# A nanobody against a bacterial thioesterase superfamily protein

The target is a thioesterase superfamily protein from Pseudomonadota, and the sequence shown may be a single domain of it. The binding site brings together a helical surface, neighboring strands and several loops, including the N-terminus.

Target sequence: MPLPFVDHVGARITECAEGRSLLTLQVQSMHFNSQGAVHGAALFTLADTGMGAALFSILEPQERCSTIEVKINYFKPVLEGLVECRSQVVHRGRTVANIDSVLTVDGTVVGKANGSFAIFMPKTHGSA

The binder is a 120-residue nanobody (VHH), numbered sequentially along its chain.

Starting sequence: QVQLQESGGGLVQAGGSLRLSCAASGSDTILLIAGWYRQAPGKEREFVAGILNSGRTEYADSVKGRFTISRDNDTVYLQMNSLKPEDTAVYYCAAGIFGLLGDEEDYAYWGQGTQVTVSS

A model of the two together, with the target as the first chain:
């Protein structure tokens, strides 16, 4: 399944292994809110996608995940540059995982997030 | 634009081996799922094997123990041993960002296919 919204926003997966991921977003004019800073929704997309990628990297082939909740805190406006979002699985239970994300620009923390994700096996895929 | 190019197909005697390769180019993001599908004349395209970026694999029952999927950065391989005439098909490489290896709809990118013909 393609991810057309993630692609449209411009989020890119550059690292993904062992319950960790790094995503990037090159700031462009399409990302700006009415105040001239990157819209929180673009940063949220980066965090939500990054958490999903981090968790996916430790799932079994038959497992799927989906977002239950992501809370994001925006500390500083983002005006330009490359946003990096590093996500790490904090805890992987049997059916629920908890993931952290930190957003930076040039090494400066601009936001943090935490999320909970469901882990499940789709019934139609479970029979090889 | 992501492009997938298969190679390594051809004609082989039953009991023989072939190694398919799939080279990916043009992606600016990591593709976390990759796999091989095949389509014989008059049949629907079917899952053969898949691999996660983590290295975990999944196989169709009909090829388990005979085929091995592997990957090396931007290239995915399918080692096909003990080939049978019923393995004759066009083999397609596929890749996607997320999803289940055996769910065809989760693969966003597809190669043009390479013919494998197994003679008796």
């Amino acid at each position: 399944m393609p991810l057309p919204f993630v692609d449209h926003v411009g989020a890119r997966i550059t690292e993904c292994a062992e319950g960790r991921s790094l995503l990037t977003l090159q700031v462009q004019s399409m990302h700006f809110n009415s105040q001239g800073a990157v819209h929180g929704a673009a940063l949220f997309t980066l965090a939500d996608t990054g958490m999903g990628a981090a968790l996916f990297s430790i799932l079994e082939p038959q497992e799927r995940c989906s977002t239950i909740e992501v809370k994001i805190n925006y500390f500083k406006p983002v005006l330009e540059g490359l946003v990096e979002c590093r996500s790490q699985v904090v805890h992987r239970g049997r059916t629920v995982a908890n993931i952290d994300s930190v957003l930076t620009v040039d090494g400066t923390v601009v936001g943090k997030a935490n999320g909970s994700f469901a882990i499940f096996m789709p019934k139609t895929h479970g029979s090889a | 634009q992501v492009q997938l190019q298969e190679s390594g197909g051809g004609l082989v005697q039953a009991g023989g081996s072939l190694r398919l390769s799939c080279a990916a180019s043009g992606s600016d993001t990591i593709l976390l799922i990759a796999g091989w599908y095949r389509q014989a004349p008059g049949k629907e395209r079917e899952f053969v094997a898949g691999i996660l970026n983590s290295g975990r694999t999944e196989y169709a029952d009909s090829v388990k123990g005979r085929f091995t999927i592997s990957r090396d950065n931007d290239t995915v391989y399918l080692q096909m041993n003990s080939l049978k005439p019923e393995d004759t098909a066009v083999y397609y490489c596929a890749a996607g960002i997320f999803g289940l290896l055996g769910d065809e709809e989760d693969y966003a990118y597809w190669g043009q296919g390479t013919q494998v013909t197994v003679s008796s």

The helical part of the site includes the target's Thr49, Gly52, Ala53 and Phe56. A strand from Arg12 to Cys16 faces the nanobody's CDR1, and the loop around Glu60 and Pro61 faces CDR2. CDR3 reaches the helix, the N-terminal residues Met1 to Leu3, and Arg64 and Pro122.

Each candidate is made from the working design, the best so far, and compared with it. All structures and outcomes here come from calculation, and no affinity has been measured.

## I97P+G102Y+Y107W

With these three CDR3 substitutions, predicted affinity is lower. Pro97 rests against the target's Leu3 as isoleucine did, and Trp107 only grazes Met1, like the tyrosine before it. Tyr102 adds packing against the target's Gln62, where glycine merely brushed His125. The contacts do not explain the decline, although proline may restrict the loop's backbone.

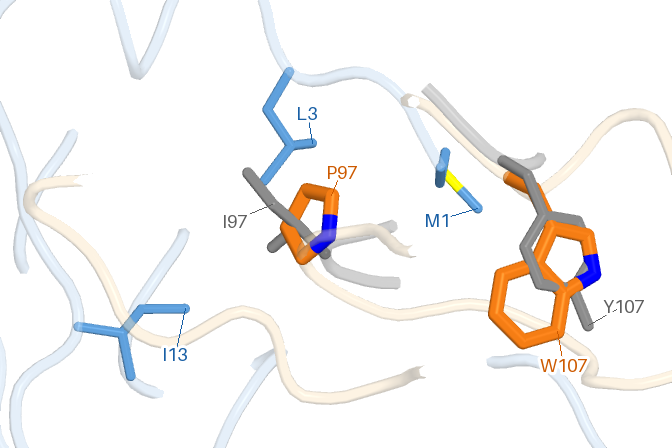
I97P and Y107W near the target's Met1, Leu3 and Ile13, with old side chains in gray, new ones in orange and target residues in blue. In every panel, a dashed line is a polar contact in that particular model; the description keeps to bonds found in a majority of the models.

## T29S

Serine at this CDR1 position is expected to reduce affinity. Thr29 lies against the target's Arg12 and hydrogen-bonds to the backbone of Ile13. Serine keeps the bond but packs against Ile13 in place of Arg12, and the binder's Ile30 loses its own packing with Ile13. Threonine's methyl group probably helps seat the loop along the strand.

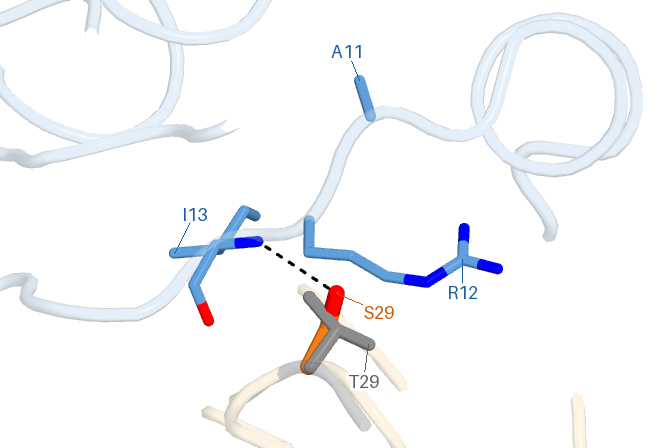
T29S beside the target's Ala11, Arg12 and Ile13.

## A108V

The calculation disfavors A108V. Alanine and valine at this CDR3 position both lie against the target's Pro2, so the larger side chain finds no new partner. The contacts show no cause, but a branched residue may fit less comfortably here.

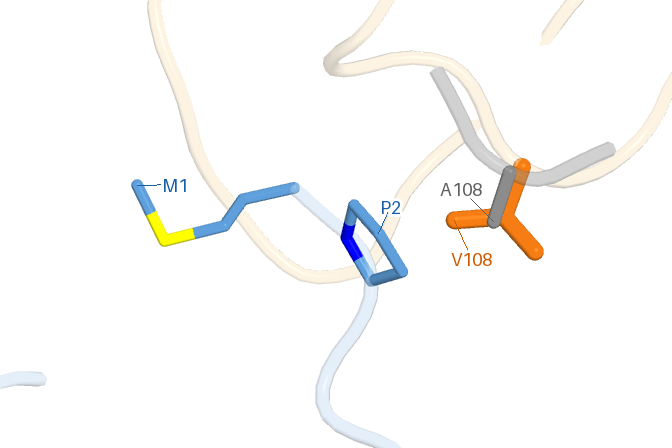
A108V beside the target's Met1 and Pro2.

## G99A

G99A is predicted to destabilize the complex greatly. Both glycine and alanine make only glancing contact with the target's Phe56, so the contacts do not account for the loss. Glycine tolerates tight spaces and backbone angles that other residues cannot, and CDR3 may need this between Phe98 and Leu100, which both press on the target.

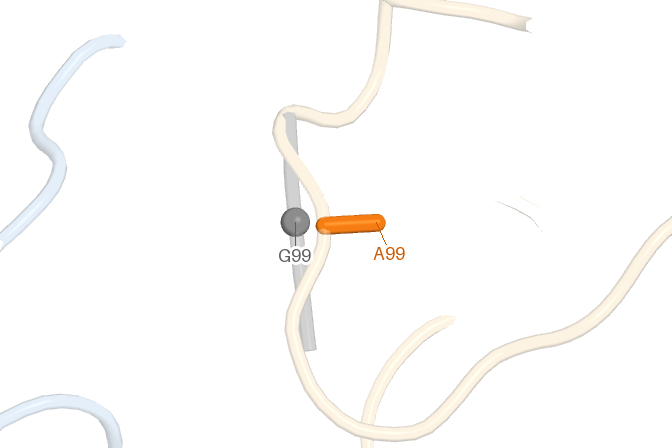
G99A, with no target residue close enough to be drawn.

## T29V+I30M+F98P

Predicted affinity is far lower for this candidate, and no reliable binding pose emerges. In the working design, Thr29 and Ile30 hold CDR1 against the target's strand, while Phe98 of CDR3 contacts its Leu3, Ile13, Thr49, Gly52, Ala53 and Phe56. Valine lacks threonine's hydroxyl, methionine is more flexible than isoleucine, and proline cannot cover the surface that a phenyl ring does. Any of these could contribute.

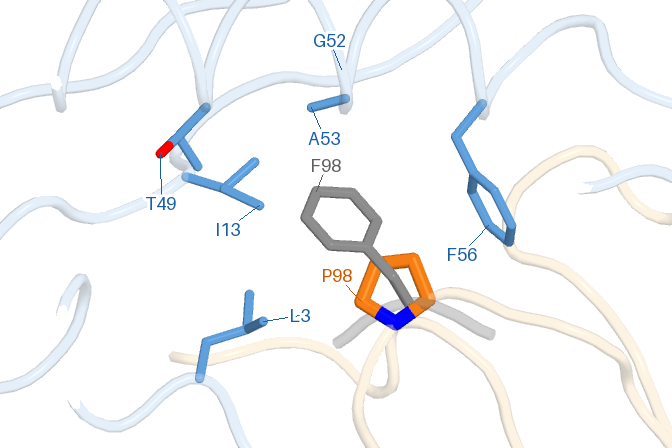
F98P, laid onto the earlier design's pose, among the target's Leu3, Ile13, Thr49, Gly52, Ala53 and Phe56.

## I30L+D106N

This pair is expected to enhance affinity. In CDR1, Leu30 keeps isoleucine's backbone hydrogen bond with the target's Ile13 and its packing along Ile13, Thr14 and Glu15. In CDR3, Asn106 gives up aspartate's backbone bond with Met1 and salt bridge with Arg64, and only skims Pro2. The binder's Asp103 also loses its bridge to Arg64, while Arg56 gains packing against the target's Glu60.

With polar contacts lost, the gain has no clear explanation, though leucine may fit the strand better. Both substitutions enter the working design.

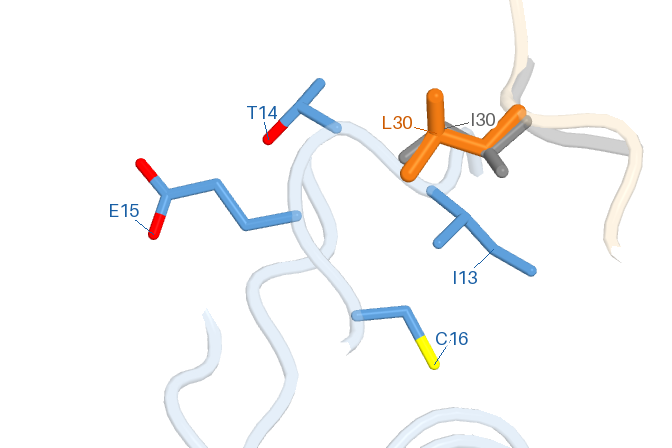
I30L along the target's Ile13, Thr14, Glu15 and Cys16.

## I97A+Y107L

The calculation strongly disfavors these CDR3 substitutions. Ala97 still reaches the target's Leu3, but has less nonpolar surface to offer. Leu107 loses tyrosine's faint contact with Pro2, and the binder's Ala108 gains packing against Met1. These changes are modest for so large a decline, so the original side chains may also support the loop's shape.

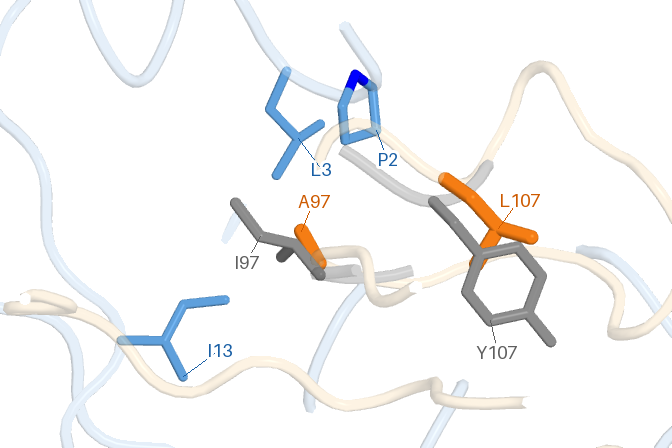
I97A and Y107L near the target's Pro2, Leu3 and Ile13.

## D28W+I97V

Here predicted affinity is much lower, and the binder cannot be placed with confidence. Asp28 of CDR1 forms a salt bridge with the target's Arg12, which the bulky, neutral tryptophan cannot reproduce. Valine shortens the CDR3 side chain that meets Leu3. Either change may be responsible, or both.

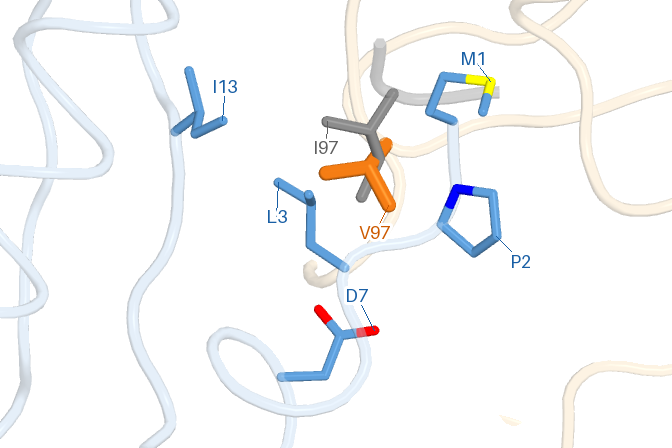
I97V near the target's Met1, Pro2, Leu3, Asp7 and Ile13.

## G102D

G102D is predicted to stabilize the complex. Gly102 of CDR3 has no consistent partner in the working design, whereas aspartate forms a salt bridge with the target's Lys123. The binder's Glu58 also gains packing against Pro61. A negative charge near the lysine is a plausible source of the gain, and Asp102 is carried forward.

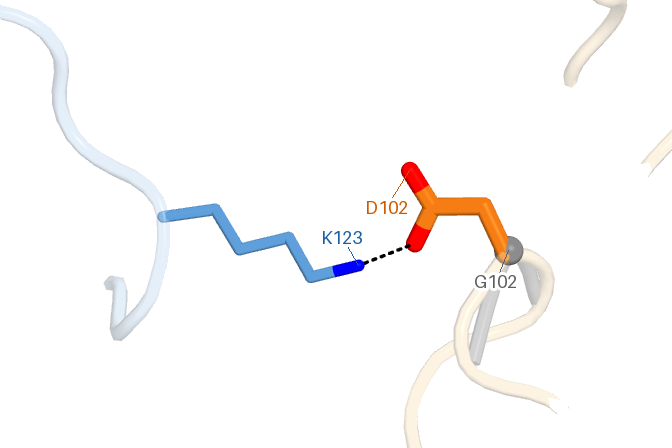
G102D beside the target's Lys123.

## S54H+F98Y+E105L

Together these substitutions are expected to reduce affinity sharply. In CDR2, His54 packs against the target's Ser57 and hydrogen-bonds to its backbone, where serine hardly made contact. In CDR3, Tyr98 meets Leu3 and Phe56, as phenylalanine does in the working design. Leu105 brushes Pro2, where glutamate had no regular partner, and the binder's Glu58 loses its packing with Pro61.

The added contacts bring no net benefit. Placing tyrosine's hydroxyl on a largely nonpolar surface could be costly, but its effect is not isolated.

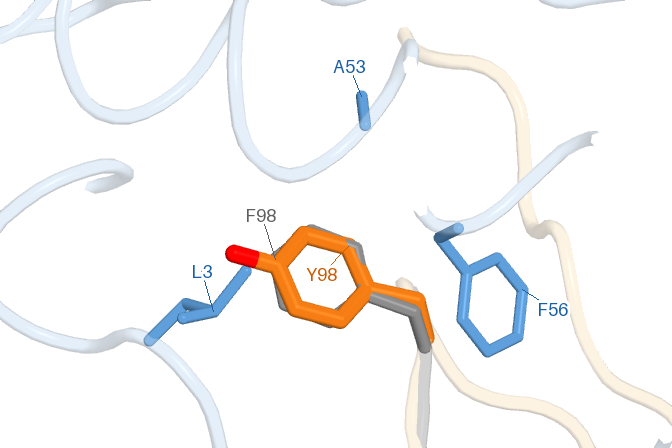
F98Y among the target's Leu3, Ala53 and Phe56.

## D28Q+L100V+E105T

This candidate is heavily disfavored by the calculation. Gln28 still packs against the target's Arg12, but a neutral hydrogen bond replaces the salt bridge. The shorter Val100 keeps Arg64 and Pro122 while losing leucine's reach to Gln62 and Lys123. Thr105 makes only faint new contact with Met1 and Pro2, and the binder's Arg56 loses its packing with Glu60. Weaker charge pairing in CDR1 and reduced coverage by CDR3 may both matter.

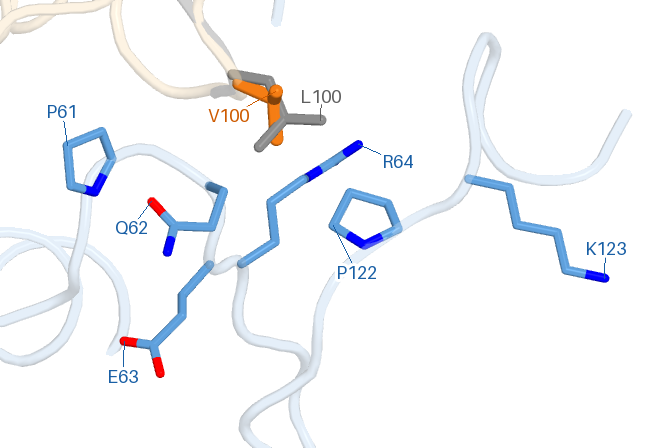
L100V near the target's Pro61, Gln62, Glu63, Arg64, Pro122 and Lys123.

## R56K+I97F+N106D

Predicted affinity is higher with this combination. In CDR2, Lys56 keeps arginine's salt bridge with the target's Glu60 and its packing with Glu60 and Pro61, and adds a hydrogen bond to the backbone of Leu59. Phe97 presents a broader hydrophobic face to Leu3, and the neighboring Phe98 regains contact with the target's Thr49.

Asp106 restores the backbone bond with Met1 and the salt bridge with Arg64, a residue that asparagine only grazed. Each substitution could help, and all three join the working design.

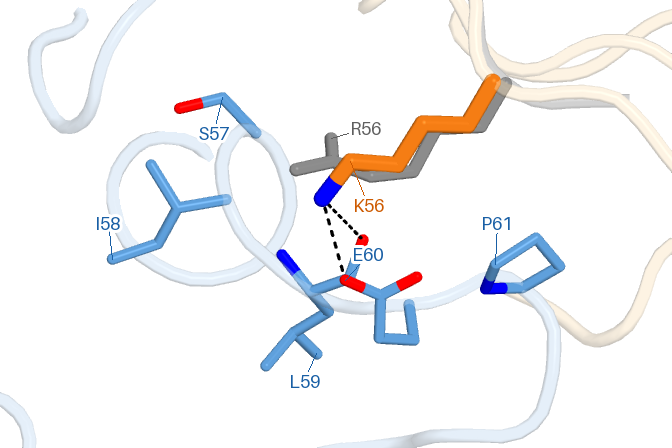
R56K beside the target's loop and helix residues Ser57, Ile58, Leu59, Glu60 and Pro61.

## T29I+L32A+F97L

These changes are predicted to destabilize the complex severely, leaving no dependable pose. Isoleucine lacks the hydroxyl with which Thr29 presumably bonds to the target's Ile13 backbone. Alanine removes most of Leu32, which lies against Cys16 and Phe56, and leucine replaces the ring that meets Leu3. The individual costs cannot be separated.

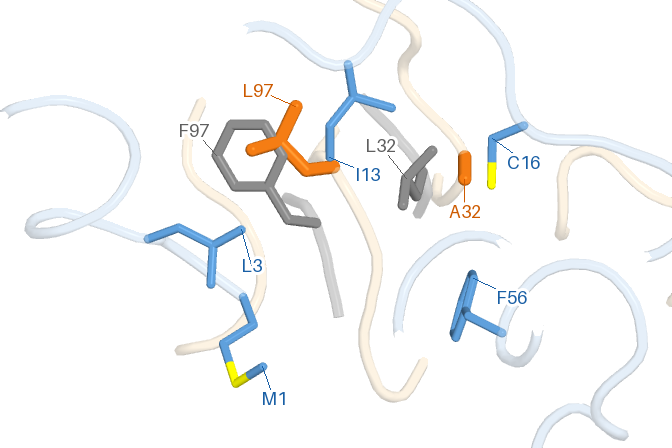
F97L and L32A near the target's Met1, Leu3, Ile13, Cys16 and Phe56.

## T29V+G99L+L100S

The calculation disfavors this set by a wide margin and yields no convincing pose. Val29 again removes the CDR1 hydroxyl. Leu99 puts a large side chain where glycine just skims the target's Phe56 and Arg64, and where even alanine was predicted to be costly. The small, polar Ser100 is unlikely to match leucine's packing against Gln62, Arg64 and Pro122.

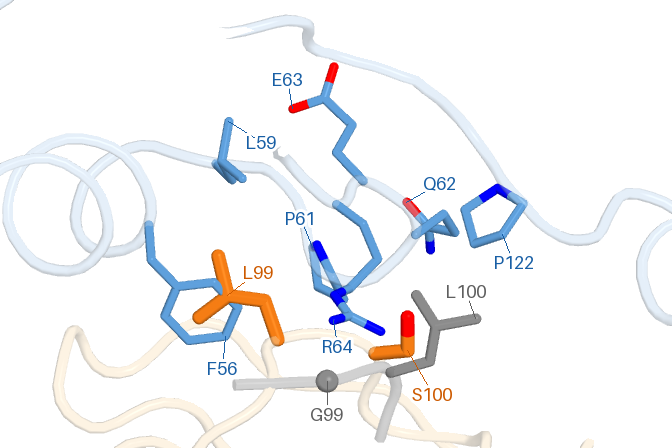
L100S and G99L, laid onto the earlier design's pose, near the target's Phe56, Leu59, Pro61 to Arg64, and Pro122.

## L30N+L100Y

A large reduction in affinity is expected from this pair. Asn30 keeps the backbone bond with the target's Ile13 and adds a hydrogen bond to the backbone of Thr14, but loses leucine's packing with Ile13, Glu15 and Cys16. Tyr100 retains Arg64 and Pro122 but loses Gln62. Elsewhere, the binder's Lys56 loses its bond to Leu59, and Phe98 its contact with Thr49. The new hydrogen bond apparently does not repay these losses.

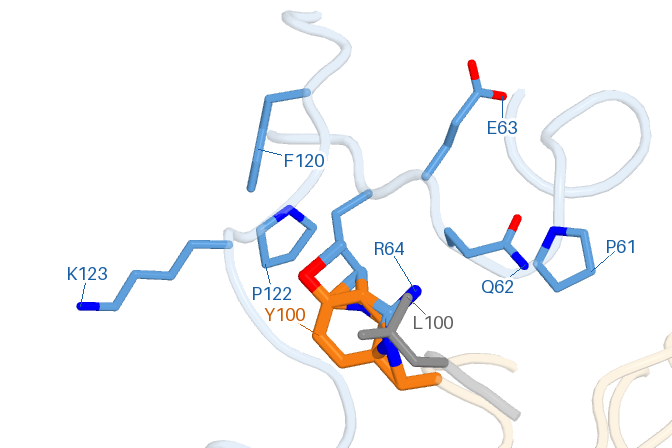
L100Y near the target's Pro61 to Arg64, Phe120, Pro122 and Lys123.

## The resulting design

The best design overall is the R56K+I97F+N106D candidate. Because position 106 has returned to aspartate, it differs from the start by I30L+R56K+I97F+G102D. Its predicted affinity is far higher than that of the starting nanobody, and its interface is modelled with confidence.

Final sequence: QVQLQESGGGLVQAGGSLRLSCAASGSDTLLLIAGWYRQAPGKEREFVAGILNSGKTEYADSVKGRFTISRDNDTVYLQMNSLKPEDTAVYYCAAGFFGLLDDEEDYAYWGQGTQVTVSS

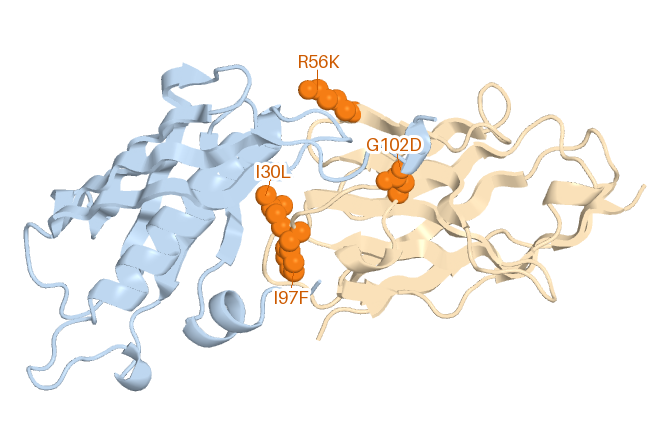
The whole final complex, with the target in pale blue, the binder in pale orange and the side chains that differ from the start as orange spheres.

## What this target wants from a binder

The predictions favor a hydrophobic center. The binder's Phe98 lies against the target's helix and Leu3, with Phe97 also on Leu3, while Leu32, Ile33 and Leu52 gather around the target's Phe56. Gly99 is preferred without a side chain, and Leu100 covers the target's Gln62, Arg64 and Pro122.

Along the target's strand, the favored CDR1 has an acidic residue at 28 for Arg12, threonine at 29, and leucine at 30 for packing beside the backbone bond with Ile13. Complementary charges line the rim, where the binder's Lys56 meets Glu60 and Asp106 meets Arg64. Aspartate is also favored at 102, although its bridge to Lys123 is not among the final model's contacts.

The clearest changes to avoid, each disfavored on its own, are alanine at 99, serine at 29 and valine at 108. Evidence from combined substitutions is less certain, but argues against removing the charge at 28 or the hydroxyl at 29, making 30 polar, shrinking 32 or 97, and replacing Phe98 or Leu100.